Substitutions in an antibody Fv directed at a bacterial HMA domain

The target, an HMA domain-containing protein from Pseudomonadota, offers a site where small nonpolar side chains on two helices lie among acidic residues and polar loops. An antibody must cover the nonpolar surface without burying carboxylates and backbone groups that have no partner to replace water. All structures and outcomes here are computed by a structural model: likely, but untested by experiment.

Target sequence: MTTLTIPDMHCGKCRASVEAALRGLEQVRDVCFDAEARLAHVIGDASDPTLIAVLNDIGFDAQIQP

Starting Fv: VH: QVQLVESGGGVVQPGGSLRLSCAASGFTFSKHAMHWVRQVPGKGLEWVAIIMRNGKNKYYADSVQGRFTISRDNSKKTLFLRMNSLRAEDTAVYYCAKLPGLFSSENYWGQGTLVTVSS VL: DIQMTQSPSTLSASVGDRVTITCRASQGVRDSLAWYQQKPGKAPKLLIYKASSLDSGVPSRFSGSGSGTEFTLTITSLQPEDFATYYCQQYGNGITFGQGTKVEIK

A model of the two together, with the target as the first chain:
Amino acid sequence: MTTLTIPDMHCGKCRASVEAALRGLEQVRDVCFDAEARLAHVIGDASDPTLIAVLNDIGFDAQIQP
Amino acid sequence: QVQLVESGGGVVQPGGSLRLSCAASGFTFSKHAMHWVRQVPGKGLEWVAIIMRNGKNKYYADSVQGRFTISRDNSKKTLFLRMNSLRAEDTAVYYCAKLPGLFSSENYWGQGTLVTVSS
Amino acid sequence: DIQMTQSPSTLSASVGDRVTITCRASQGVRDSLAWYQQKPGKAPKLLIYKASSLDSGVPSRFSGSGSGTEFTLTITSLQPEDFATYYCQQYGNGITFGQGTKVEIK
């Protein structure tokens, strides 16, 4: 499980866009959100750079939470 | 018209260092992750490194991890690769590139700059 | 992590031939697959992205197909300018290039 901090994920439409982008990766099996904390929990085998890059493609910066 | 122009290649001894630069124009540089890709003359392409658009997230191929540092200056539209502890197997043409992503079809390559590591 | 294997490594063909190059991924990448053409002394040029989408300005004799682990590049009527080396590249998980396929004059 990889946890991403996504500071600009402010609303339901933002979360929906982030979810759709992450689920577009074959190596992503599931995505769960903690909207108050601006977190996405990603289940699967997608690499960290791939997760961050797909969000960059749709205009969201993200960080891997240690 | 998009341009990526690499510079800083040359001949260096094993263990030496070089700093490559890539000047970008004709697109919104600060909105894209950028890559370095290398090619040993007469051989295939090898991905080297990526830097995300904010300059903070950086990832490397295992073969260069700990020796190479990618960086960018978005205000100057410039991508950099600092190469330390160079080895003979680092001899290649180095390309600055924007590569396709899941939601980005844009693809740009520079002309490449040759790095030769020899005694 | 995802290995890309192209076949054949070298292909001899004549102008007008139909040419097919294959690329196999060690893990599924859905349609996150690009094809490049490279001529000696030049940077790679994108032909196809998302497995089958033609990049702007690429002639319609080029086509891509496949998904998951198996992909093909087809040139339906080889032209003199098509003698080059072709690379596949996956971007579904990390970035990996195939080893290349050289298309030579028969």

Numbering is sequential along each chain. Initially, CDR-H2 lies along the target's helix from Asp48 to Ile58, CDR-H3 bridges that helix and the one bearing Ala21 and Gly24, and the light chain meets the target's loops around Glu26 and Ser47. Each variant is compared with its parent, the best design up to that point.

Glycine in place of light-chain Asn93, in CDR-L3, is predicted to be very harmful. The asparagine rests against target Gln27 and Ala46 and hydrogen-bonds to Ser47 and the backbone of Asp45 and Ser47. The variant has no reliably modelled complex, probably because glycine lacks the amide that holds this loop.

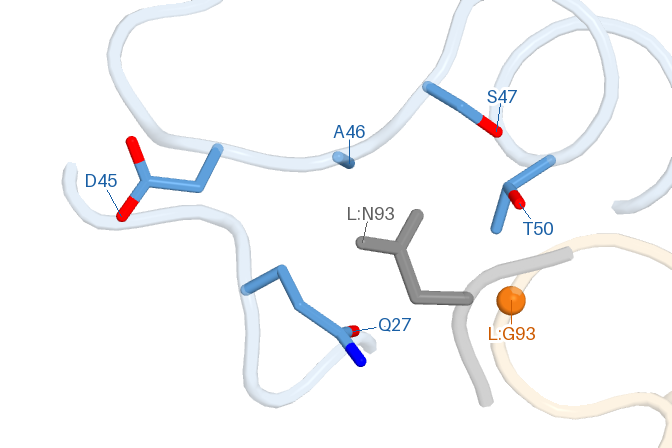
Glycine in place of light-chain Asn93 near target Gln27, Asp45 and Ser47, with the old side chain gray, the new residue orange and target residues blue. These views use one predicted model apiece and draw its polar contacts as dashes; a bond that most other predictions lack is treated as absent in the text.

With threonine in place of heavy-chain Leu102 and tyrosine in place of Ser104, both in CDR-H3, predicted affinity falls steeply. Leu102 covers target Gly24 and Val54 and bonds to Asp57 through its backbone, while Ser104 only grazes Asp57. The model cannot place the variant with confidence; lost nonpolar cover or crowding by the new ring could be responsible.

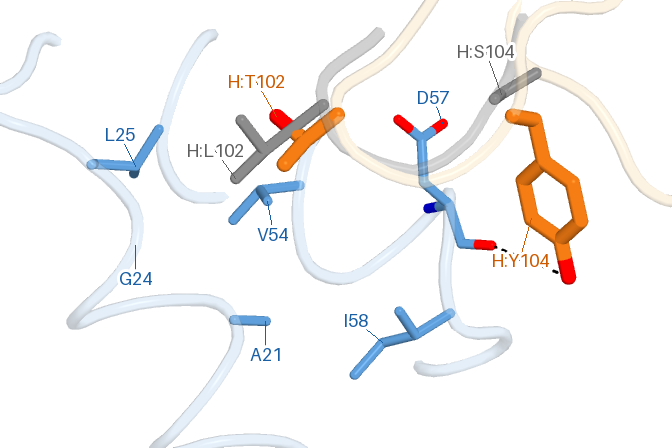
Threonine in place of heavy-chain Leu102 and tyrosine in place of Ser104, near target Gly24, Val54 and Asp57.

Tyrosine in place of heavy-chain Phe103 (CDR-H3), with isoleucine in place of light-chain Arg30 (CDR-L1), is predicted to be harmless but no real gain, so the parent stays. Tyrosine keeps the ring's contacts with target Ala21, Val54, Asp57 and Ile58 and adds a hydrogen bond to the Ala21 backbone. Isoleucine still holds target Glu26 but gives up arginine's bonds to the Arg23 and Gly24 backbone. A gain and a loss may be cancelling.

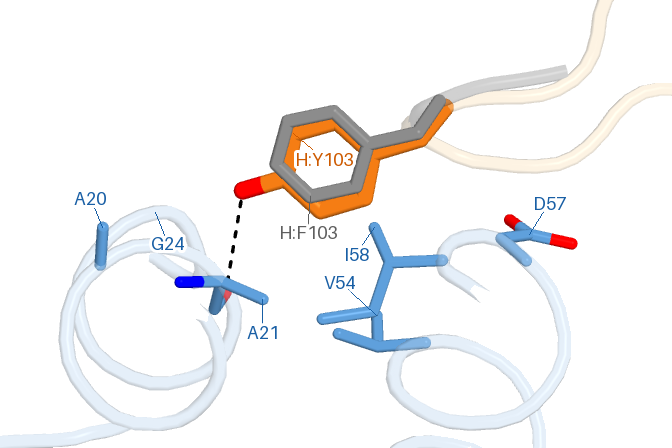
Tyrosine in place of heavy-chain Phe103, near target Ala21, Val54 and Ile58.

A variant with leucine in place of heavy-chain Phe103 and arginine in place of light-chain Asn93 is expected to be a much weaker binder. No dependable binding geometry emerges. Leucine may cover less of target Ala21 and Ile58, and arginine may be too long for asparagine's bonds around target Ser47.

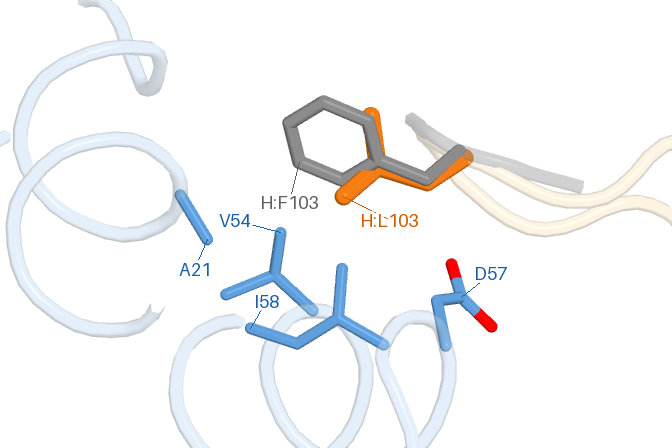
Leucine in place of heavy-chain Phe103, near target Ala21, Val54 and Ile58.

Computed binding goes up sharply with proline in place of heavy-chain Ala33 (CDR-H1) and asparagine in place of heavy-chain Lys56 (CDR-H2), and this variant becomes the parent. Alanine has no steady contact, whereas proline's ring meets target Ala53 and Asn56. Heavy-chain position 56 merely brushes target Gln63 either way. Elsewhere, heavy-chain Leu102 gains target Leu25, while Met52 loses contact with target Asn56 and Phe103 with Asp57. A compact ring filling a gap is a plausible explanation, though neither substitution is tested alone.

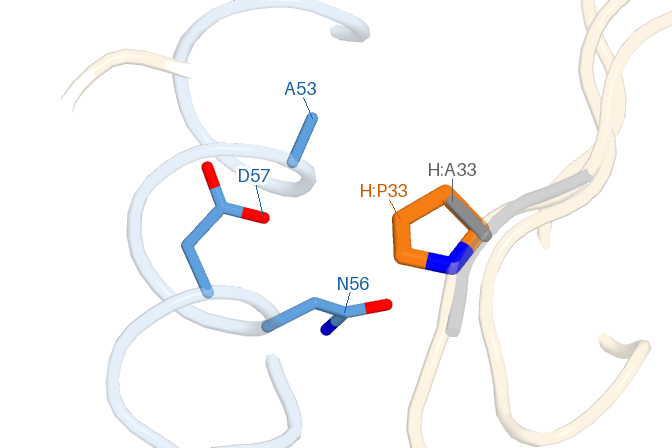
Proline in place of heavy-chain Ala33, near target Ala53 and Asn56.

Leucine in place of heavy-chain Tyr59 (CDR-H2), with isoleucine in place of heavy-chain Phe103, is predicted to diminish binding greatly. The parent's tyrosine lies against target Asp48, Pro49 and Ile52, and its phenylalanine against Ala21, Val54 and Ile58. The variant's placement is uncertain, perhaps because branched side chains cannot match the broad faces of these rings.

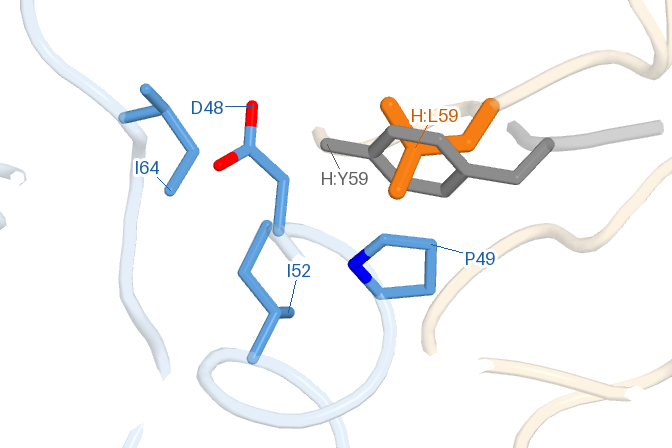
Leucine in place of heavy-chain Tyr59, near target Asp48, Pro49 and Ile52.

Predicted affinity falls far with arginine in place of heavy-chain Pro33 and lysine in place of heavy-chain Arg53 (CDR-H2). The new arginine forms a salt bridge with target Asp57 but loses proline's contact with target Asn56. Lysine stays with target Asn56, surrendering Arg53's bond to the Gly59 backbone and its salt bridge with Asp61. Positive charge alone appears insufficient: arginine's forked tip can serve several acceptors at once.

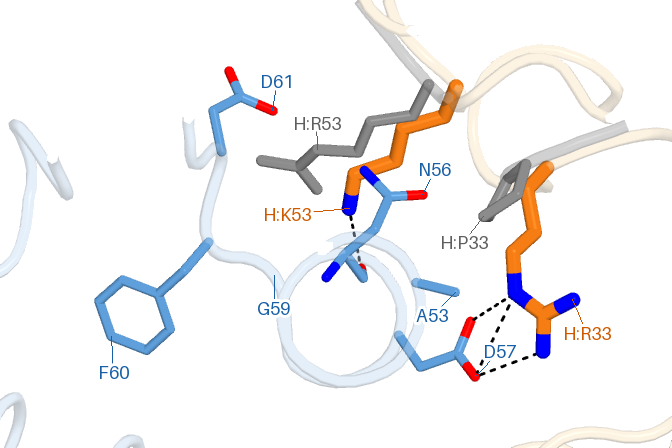
Arginine in place of heavy-chain Pro33 and lysine in place of Arg53, near target Asn56, Asp57 and Asp61.

Leucine in place of heavy-chain Arg53, with lysine in place of light-chain Gly28 (CDR-L1), is predicted to be harmful. Leucine touches only target Asn56 and has no polar tip for Gly59 or Asp61. Lysine engages target Glu26 and Gln27 more closely than glycine does, light-chain Arg30 gains a salt bridge to Glu26, and heavy-chain Asn54 bonds to Asp61. These gains may cushion the loss without repaying it.

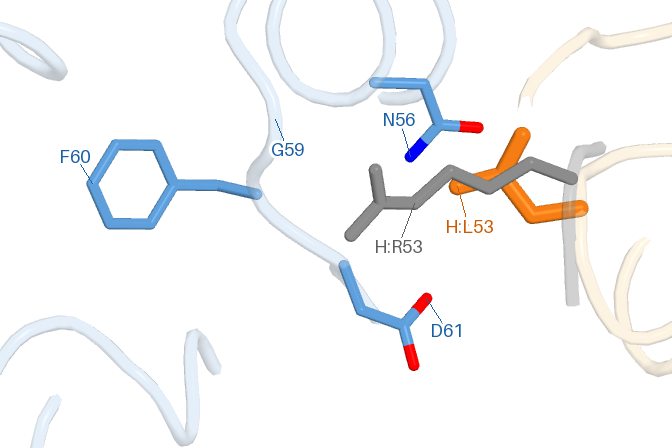
Leucine in place of heavy-chain Arg53, near target Asn56, Gly59 and Asp61.

Leucine in place of heavy-chain Gly101 (CDR-H3), with glutamine in place of light-chain Asp55 (CDR-L2), is predicted to boost binding, and both are carried forward. Glycine hardly reaches target Asp57, but leucine lies against it, and that aspartate gains hydrogen bonds from the heavy-chain Phe103 backbone and Ser104. Leucine may therefore seat the loop better. Light-chain position 55 has no steady contact, although removing negative charge could also help against an acidic site.

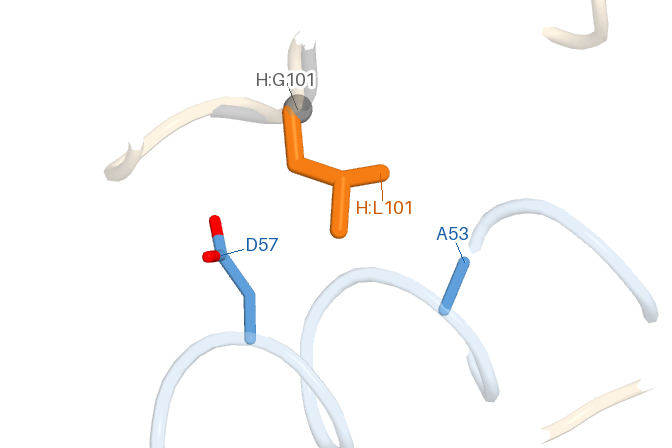
Leucine in place of heavy-chain Gly101, near target Ala53 and Asp57.

With threonine in place of heavy-chain Asn56 and leucine in place of heavy-chain Phe103, computed binding goes down. Threonine adds a hydrogen bond to target Gln63. Leucine keeps the backbone bond to target Asp57 but loses the ring's contacts with Ala21, Val54, Asp57 and Ile58, which probably matter more than the new bond at the rim.

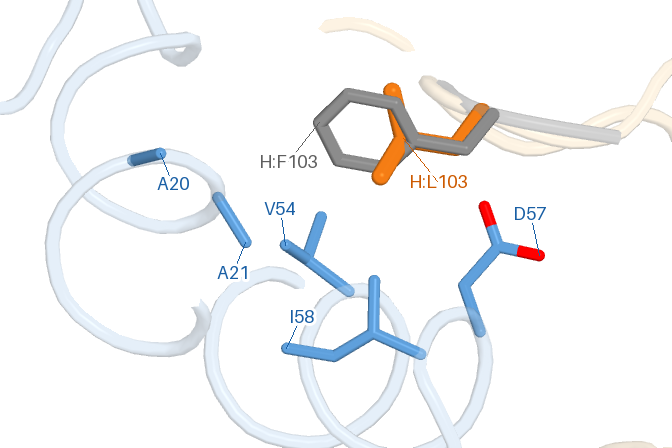
Leucine in place of heavy-chain Phe103, near target Ala21, Val54, Asp57 and Ile58.

Valine in place of heavy-chain Leu101, with proline in place of light-chain Asn93, is expected to give a far weaker binder. The model finds no convincing complex. Valine has less reach toward target Asp57, and proline cannot donate the hydrogen bonds that asparagine makes around target Ser47 and, in this parent, Thr50.

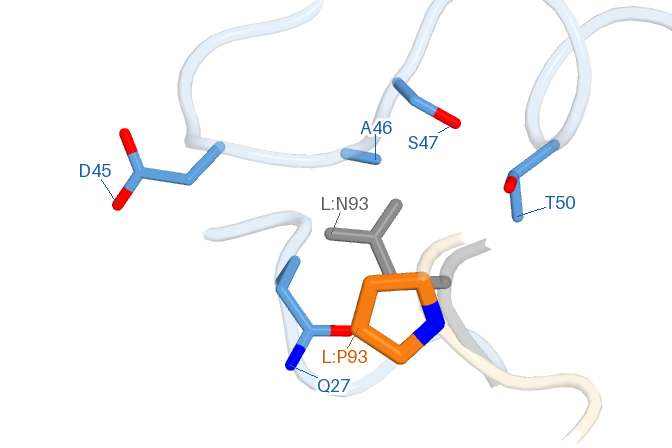
Proline in place of light-chain Asn93, overlaid on the parent's pose near target Asp45, Ser47 and Thr50.

Isoleucine in place of heavy-chain Met52 (CDR-H2) and glutamate in place of heavy-chain Leu102 are together predicted to be very harmful. The variant cannot be positioned reliably. Branched isoleucine may fit poorly where flexible methionine covers target Pro49, Ile52 and Ala53, and glutamate would bring negative charge onto target Val54, close to Asp57.

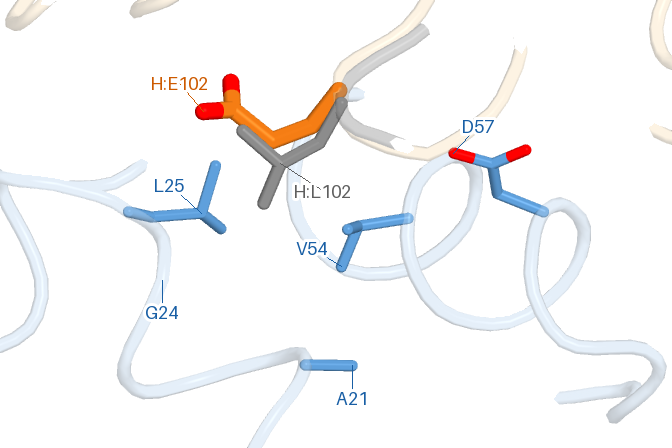
Glutamate in place of heavy-chain Leu102, overlaid on the parent's pose near target Gly24, Val54 and Asp57.

Asparagine in place of heavy-chain Pro33, with glycine in place of heavy-chain Leu101, is predicted to diminish binding severely. Asparagine hydrogen-bonds to target Asn56 but leaves Ala53, and glycine scarcely meets Asp57. Backbone bonds from heavy-chain Arg53 and Phe103 also disappear, suggesting that the replaced side chains help position their neighbours.

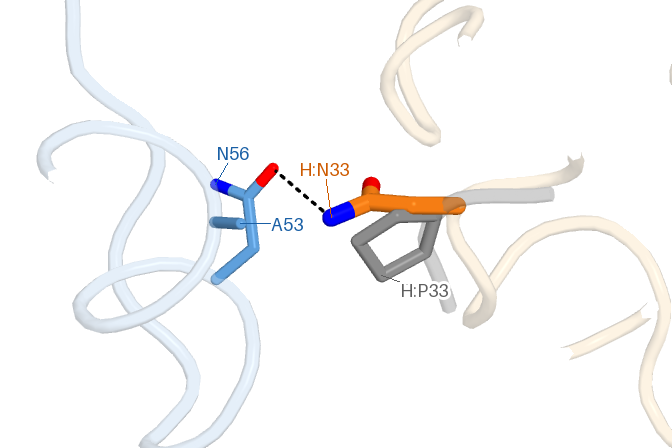
Asparagine in place of heavy-chain Pro33, near target Ala53 and Asn56.

When tyrosine in place of heavy-chain Phe103 is the only substitution, predicted affinity falls steeply. The ring keeps its contacts, and the hydroxyl now bonds to the backbone of target Ala20. The contacts do not explain this loss. The earlier tolerance of tyrosine involved a different parent and an accompanying light-chain substitution, so it may depend on context.

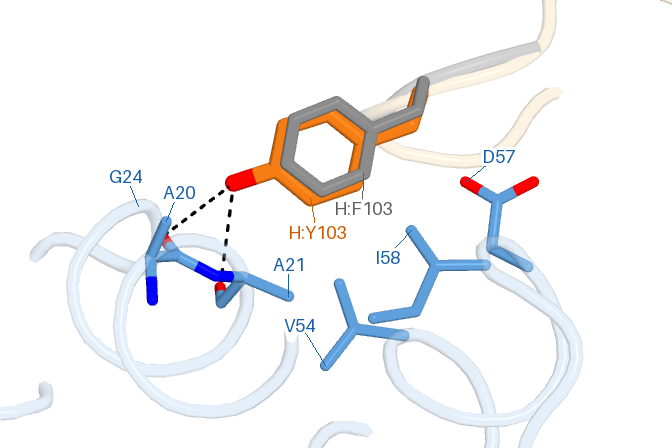
Tyrosine in place of heavy-chain Phe103, near target Ala20, Ala21 and Ile58.

Glutamine in place of heavy-chain Asn57, in CDR-H2, is predicted to be helpful and is kept. Both amides touch target Ile52, but the longer one exchanges a hydrogen bond to Gln63 for one to the Ala62 backbone, plausibly a steadier partner. Heavy-chain Leu101 also gains contact with target Ala53, while light-chain Asn93 loses its bond to Thr50.

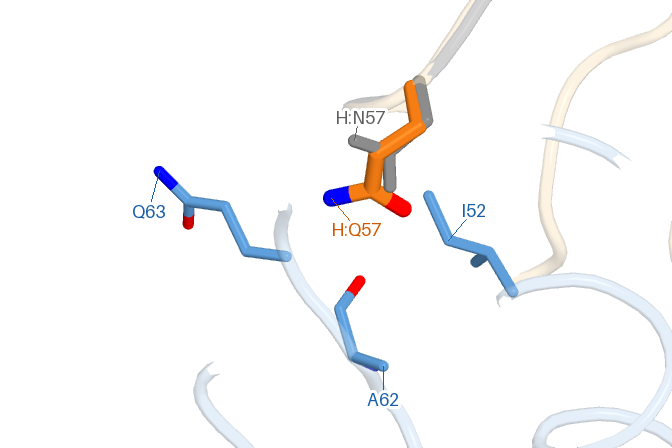
Glutamine in place of heavy-chain Asn57, near target Ile52, Ala62 and Gln63.

This variant is the best overall, with a confidently modelled interface and much stronger predicted binding than the start. It carries heavy-chain Pro33, Asn56, Gln57 and Leu101, and light-chain Gln55.

Final Fv: VH: QVQLVESGGGVVQPGGSLRLSCAASGFTFSKHPMHWVRQVPGKGLEWVAIIMRNGNQKYYADSVQGRFTISRDNSKKTLFLRMNSLRAEDTAVYYCAKLPLLFSSENYWGQGTLVTVSS VL: DIQMTQSPSTLSASVGDRVTITCRASQGVRDSLAWYQQKPGKAPKLLIYKASSLQSGVPSRFSGSGSGTEFTLTITSLQPEDFATYYCQQYGNGITFGQGTKVEIK

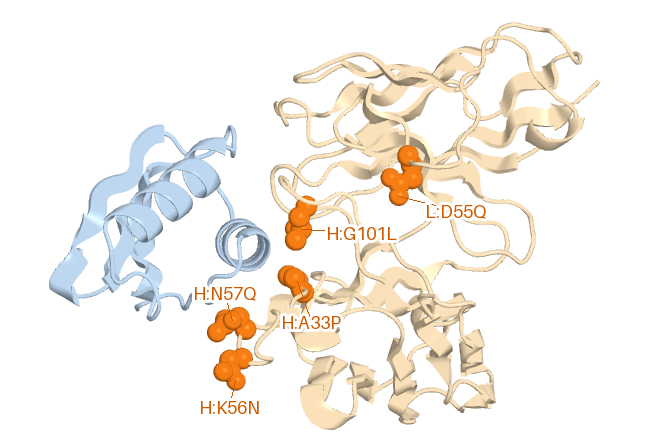
The final complex, with the target pale blue, the binder pale orange and side chains that differ from the start as orange spheres.

The predictions favor close nonpolar cover over the target's helices: heavy-chain Pro33 and Leu101 at Ala53, Met52 and Tyr59 over Pro49 and Ile52, Leu102 over Gly24 and Val54, and Phe103 against Ala21 and Ile58. Target Asp57 appears best served by hydrogen bonds from the CDR-H3 backbone and Ser104. At the surrounding loops, they favor donors of suitable reach: heavy-chain Arg53 for target Gly59 and Asp61, heavy-chain Gln57 for the Ala62 backbone, and light-chain Asn93 for Asp45 and Ser47.

They disfavor removing that light-chain amide or the heavy-chain arginine, replacing the aromatic rings with branched side chains, and putting polar or charged groups at heavy-chain positions 33 and 102; tyrosine at 103 is risky. Most of these preferences rest on paired substitutions and remain inferences, but in the model an added hydrogen bond or salt bridge seldom makes up for lost fit against the helices.